# Shaping a minibinder against a putative lumazine-binding protein

The target was a putative lumazine-binding protein from Gammaproteobacteria, possibly a single domain of it.

Target sequence: MKIHFETLVVVALFYCGSLAATPMPEHQLNNTTADQKAITQTVLDYVEGWYSADAKRMDNALSEHLAKRRITPEGQLMAVSKAWMVQETGNGRGRIPAPEQGRKEVTILVQTSTIASVMLISNDFVDYLHLVKIGDTWKIANALWDYRKK

Starting minibinder, 92 residues long: SMTNEELAARADELIEELREKFPKLDAEGKAELYQEYSVAIGDLFSQIDPKDDDEHDMKIDSKEKRPAVDLEIGQLLAAEAAAGGGEIPAWF

In silico complex, binder last:
Amino acid sequence: MKIHFETLVVVALFYCGSLAATPMPEHQLNNTTADQKAITQTVLDYVEGWYSADAKRMDNALSEHLAKRRITPEGQLMAVSKAWMVQETGNGRGRIPAPEQGRKEVTILVQTSTIASVMLISNDFVDYLHLVKIGDTWKIANALWDYRKK
Amino acid sequence: SMTNEELAARADELIEELREKFPKLDAEGKAELYQEYSVAIGDLFSQIDPKDDDEHDMKIDSKEKRPAVDLEIGQLLAAEAAAGGGEIPAWF
């Protein structure tokens, strides 16, 4: 009787501590250097394309199914299409004097093997971006944004 | 050469001109005006190099006037499309 009592207590304590600290989340979340580089490059094509009026880089960064929007302080929806973004980029809407010096802080918040959440801080904006992997490339599928004032 | 304040003021003038002229034109004129003014306004803003936080905020204050006009234009084009049984122009 005494042996059963002591054995059960020891076994229960060891099981609780070991299972909580596995490295499985990193592998399952697909944090490969290649995917992180590709995600970052897509976001750089978006923001650097914007700064340099490079419509082709903008087009390459955006999904055909882009949903990009801002909700104004008055509560109105401003939604823009991929076609509009590409056109207005080429028209110089985002152009700055020194495109290579523009702010472009890219932070991958969470990623899996198929989607990612990214925060971009640029000169004028904060963008919350969702990217999707299509084949071997990553494209921006959603953008929620607002102006950044200091 | 123009100061940052003068560049922003000129961009504000062009944004207001776009707002006032756009509704008065036919479909082809609307497309041409929007393209022409988009390029001209972008060129003015591309010359503004803010030196401090006050100039940055001034540039943003001017730049955000353009989306307000784009919203008005989009609403106008949507209303015209609904009345004619068509769609908003592909260039917008």

The site on the target combined a helix carrying W84, Q87, E88 and N91, a loop running from G92 to P97, strand residues including M78 and Y147, and a basic tail ending in K149 and K150. The binder met this surface mainly with its second and third helices. Nothing was tested in a lab, so all the structures and effects on binding here are a model's predictions. Each design made one swap in the working design, meaning the best one so far, and was compared with it.

## Along the third helix

The first design, D53M, ranked far worse than the start. The binder's D53 had rested against the target's K150 and formed a salt bridge with it. With methionine, the model could not place the binder reliably. Losing an acid beside the basic tail was a plausible cause, though there was no trustworthy structure to confirm it.

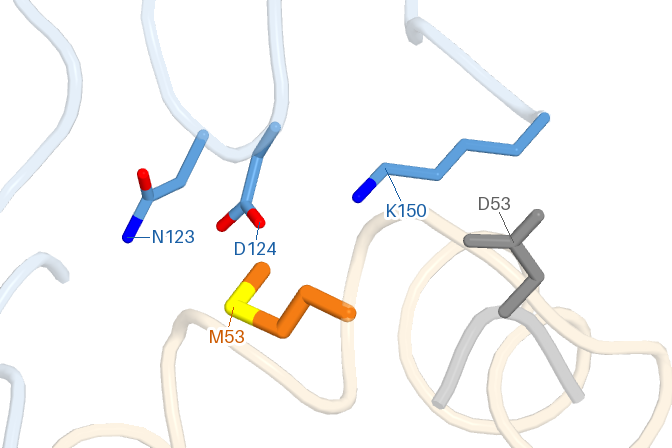
D53M overlaid on the earlier pose near target N123, D124 and K150, with the old side chain gray, the new one orange and target residues blue. Only one of the repeated predictions is pictured each time, with dashes for its possible hydrogen bonds; the text counts only contacts that most of the models share.

R66M left predicted binding essentially unchanged. The binder's arginine had paired with the target's E88 while sitting close to the like charge of target R93. Methionine kept the packing against R93 without either charge interaction, so the effects may have offset each other. Elsewhere, binder Y34 gained a hydrogen bond to R93, while the D53 salt bridge and H56 packing with target K150 dropped away. The swap was not kept.

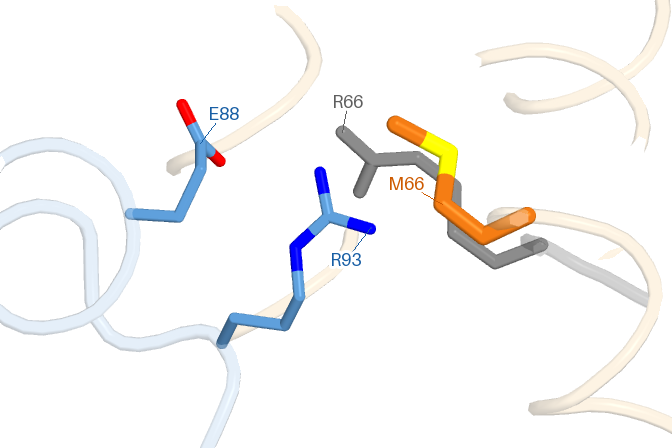
R66M beside the target's E88 and R93.

G74A was computed to be strongly unfavorable. Neither glycine nor alanine at this third-helix position touched the target consistently, so the contacts did not explain the result. One possibility was that the binder's own fold had no room for a methyl group.

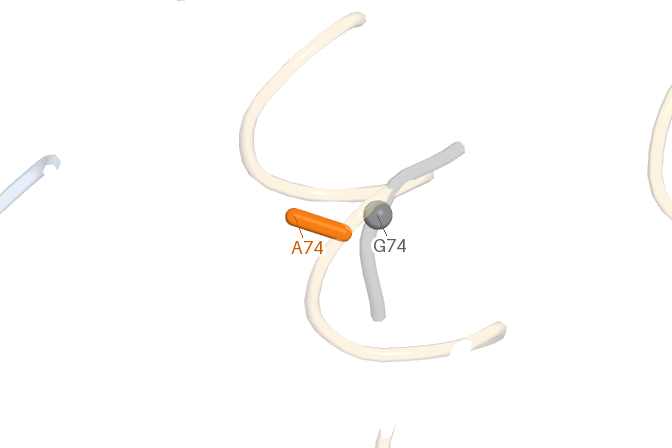
G74A, with no target residue near enough to be shown.

## The second helix and the target's helix and loop

With S46A, the design ranked about level, and serine stayed. Both residues lay against the target's R95, suggesting that the hydroxyl added little. The salt bridge from binder D53 to target K150 disappeared again without a clear cost, a hint that this bridge alone did not account for the D53M result.

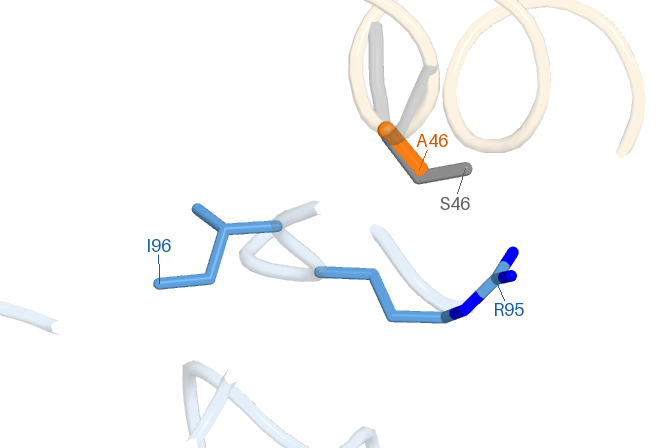
S46A next to target R95 and I96.

Predicted binding was sharply reduced by S38K. The small serine had only grazed the target's E88 and N91. Lysine formed a salt bridge to E88, but binder R66 lost its own bridge to that residue, and binder Q35 and V39 lost their contacts with N91. The new charge pair apparently did not make up for the disturbance around it.

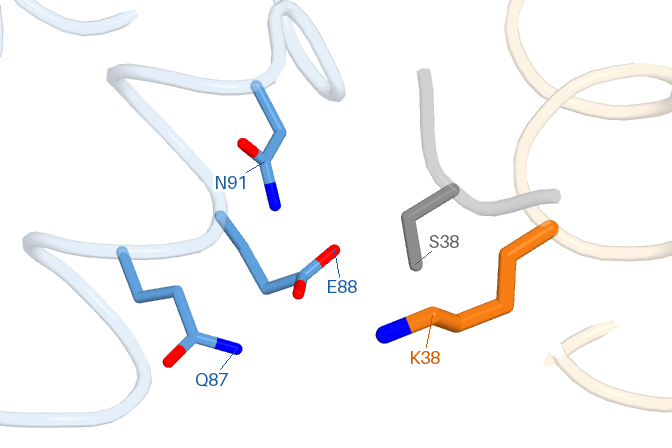
S38K facing target Q87, E88 and N91.

## Close packing on both helices

I60V, on the third helix, ranked worse. Isoleucine had touched the target's D124, Y147 and K149, whereas valine, one carbon smaller, no longer reached D124. That extra reach probably helped fill the space beside the target's tail.

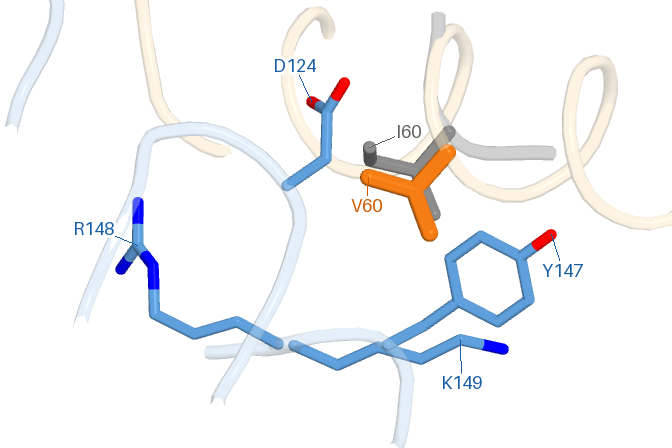
I60V among target D124, Y147, R148 and K149.

G42A, on the second helix, improved predicted binding. Glycine had scarcely met the target's G92, while alanine packed against it. A target glycine leaves its backbone exposed to a small group such as a methyl, and alanine also tends to stabilize helices, so either effect may have contributed. Although the bridge from binder D53 to target K150 was lost, A42 became part of the working design.

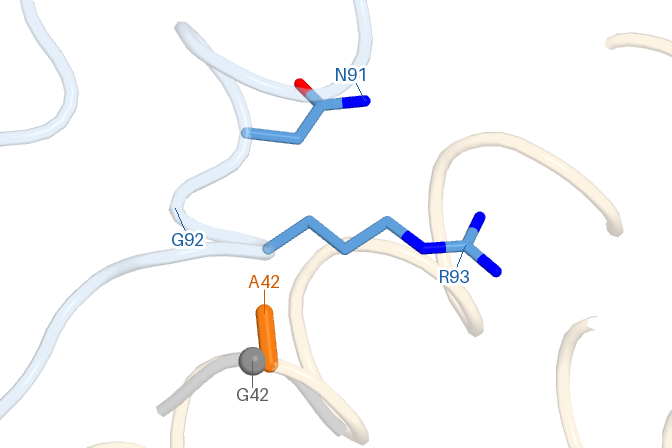
G42A opposite target N91, G92 and R93.

## Around the target's R93 and P97

D49N, in a binder loop, was computed to be highly unfavorable. The aspartate had leaned on the target's P97, and the asparagine variant gave no dependable binding pose. Since the two side chains are similar in size, the negative charge may have mattered, although the contact with proline did not reveal why.

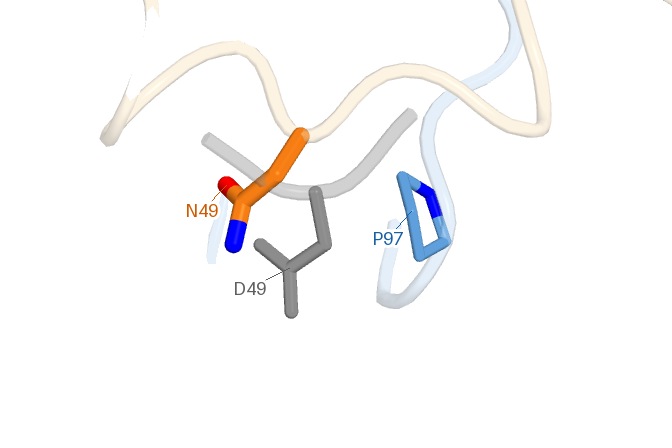
D49N superimposed on the earlier pose beside target P97.

Back on the third helix, D70Y ranked far below the working design. Aspartate had made a salt bridge with the target's R93, and with tyrosine the binder's placement became uncertain. A bulky, neutral ring was presumably a poor substitute for a compact acid next to arginine.

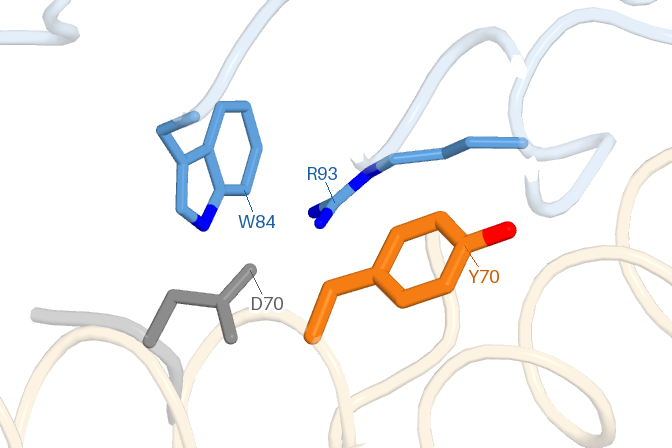
D70Y laid over the earlier pose near target W84 and R93.

One helical turn away, P67D was computed to be favorable. Proline had simply packed against the target's M78. Aspartate preserved that contact, formed a salt bridge with target R93, and both touched and hydrogen-bonded to target Y147. Nearby, binder K63 settled against Y147 and binder E64 paired with target R70, while binder R66 lost its bridge to target E88. The added polar contacts probably helped, as might removing a proline from a helix. The working design now carried G42A+P67D.

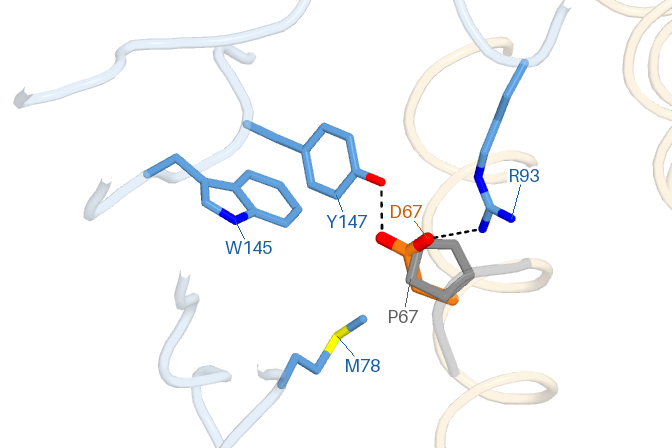
P67D with target M78, R93, W145 and Y147.

D70Y was then tried on this new background, and predicted binding was again greatly reduced. The swap removed an acid paired with target R93, and once more no reliable pose emerged. The binder's new D67 evidently could not compensate, though lost charge and added bulk could not be told apart as causes.

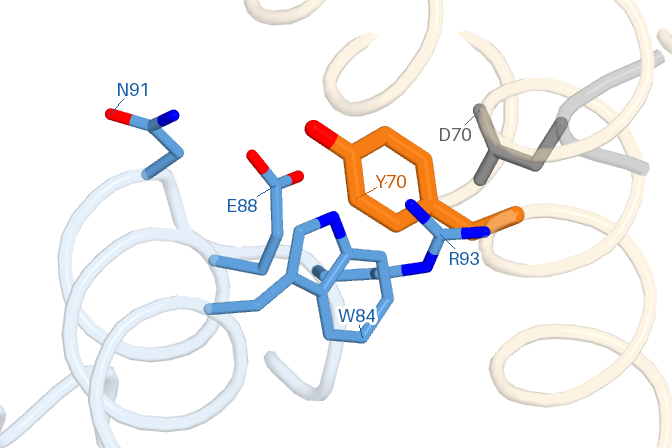
D70Y placed on the preceding pose near target W84, E88, N91 and R93.

## Facing the target's strands and helix

E64L made little difference to the ranking and was not carried forward. On the third helix, leucine gave up glutamate's salt bridge to target R70 but still lay against target Y147, and binder S38 gained a hydrogen bond to target E88. The R70 bridge therefore seemed dispensable in this setting.

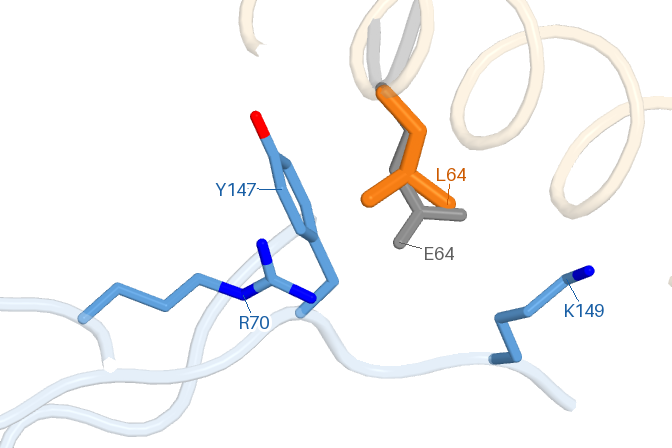
E64L near target R70, Y147 and K149.

On the second helix, S38R was computed to be roughly neutral. Where serine had made only glancing contact, arginine paired with the target's E88 and lay along Q87 and N91. In exchange, binder Y34 lost its hydrogen bond to target W84, and binder D67 its packing against target Y147. Unlike lysine earlier, arginine spared the neighboring contacts with N91, which may explain its milder effect, although the working design had also changed in between. Serine was retained.

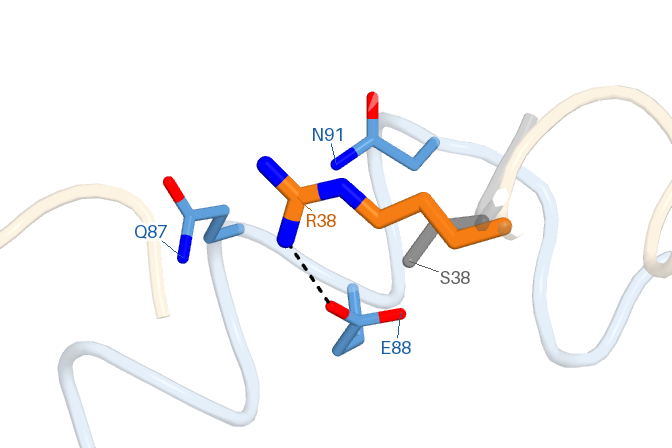
S38R alongside target Q87, E88 and N91.

Predicted binding was about the same after W91Y, in the loop near the binder's end. Both residues made a backbone hydrogen bond with the target's Q87, an interaction that need not depend on which aromatic ring is present. The working design kept tryptophan.

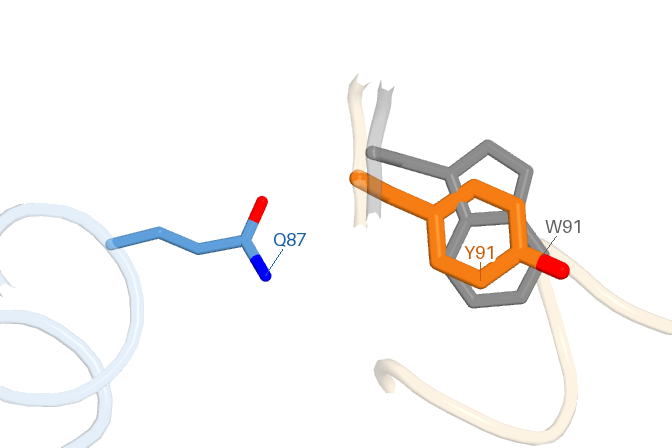
W91Y beside target Q87.

R66M, repeated with A42 and D67 present, again ranked about the same and was left out. Arginine had already lost its bridge to target E88, and methionine maintained the packing against target R93 without the charge repulsion. Binder Y34 and S38 gained hydrogen bonds to R93 and E88, respectively, but binder D67 lost its salt bridge to R93, perhaps canceling any benefit.

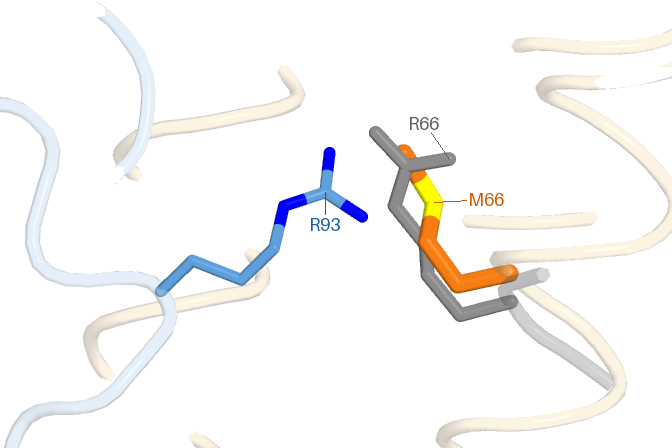
R66M next to target R93.

## The whole interface

The best design overall was G42A+P67D. It ranked far better than the start, and its interface was predicted with confidence.

Final sequence: SMTNEELAARADELIEELREKFPKLDAEGKAELYQEYSVAIADLFSQIDPKDDDEHDMKIDSKEKRDAVDLEIGQLLAAEAAAGGGEIPAWF

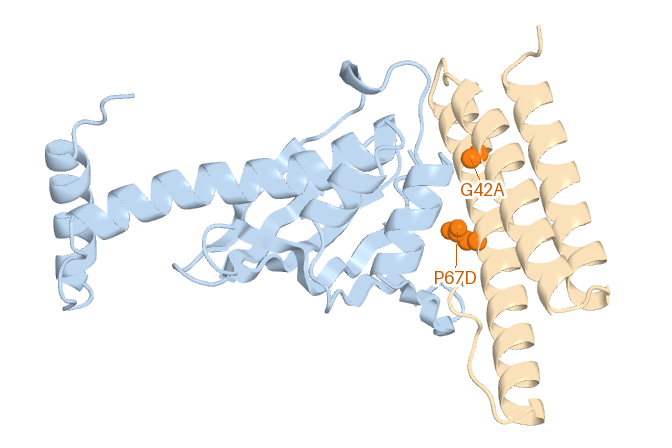
The final complex, with the target pale blue, the binder pale orange and the side chains changed by G42A+P67D as orange spheres.

The predictions favored a binder that presented acids to this target's basic surface. On the third helix, that meant aspartates at 67 and 70 for target R93, with D67 also bonding to target Y147, and D53 near target K150. In the binder's loop, D49 was strongly preferred to its neutral counterpart. Close packing was favored too, with alanine at binder position 42 against target G92 and the full length of isoleucine at 60 against target D124, Y147 and K149.

Binder positions 46, 64, 66 and 91 tolerated the swaps tried without a clear predicted gain, as did 38 with arginine. The changes to avoid, according to the model, were replacing the acids at 49, 53 or 70 with the neutral residues tested, shortening I60, enlarging G74, and placing lysine at 38, where a new salt bridge came at the expense of existing contacts.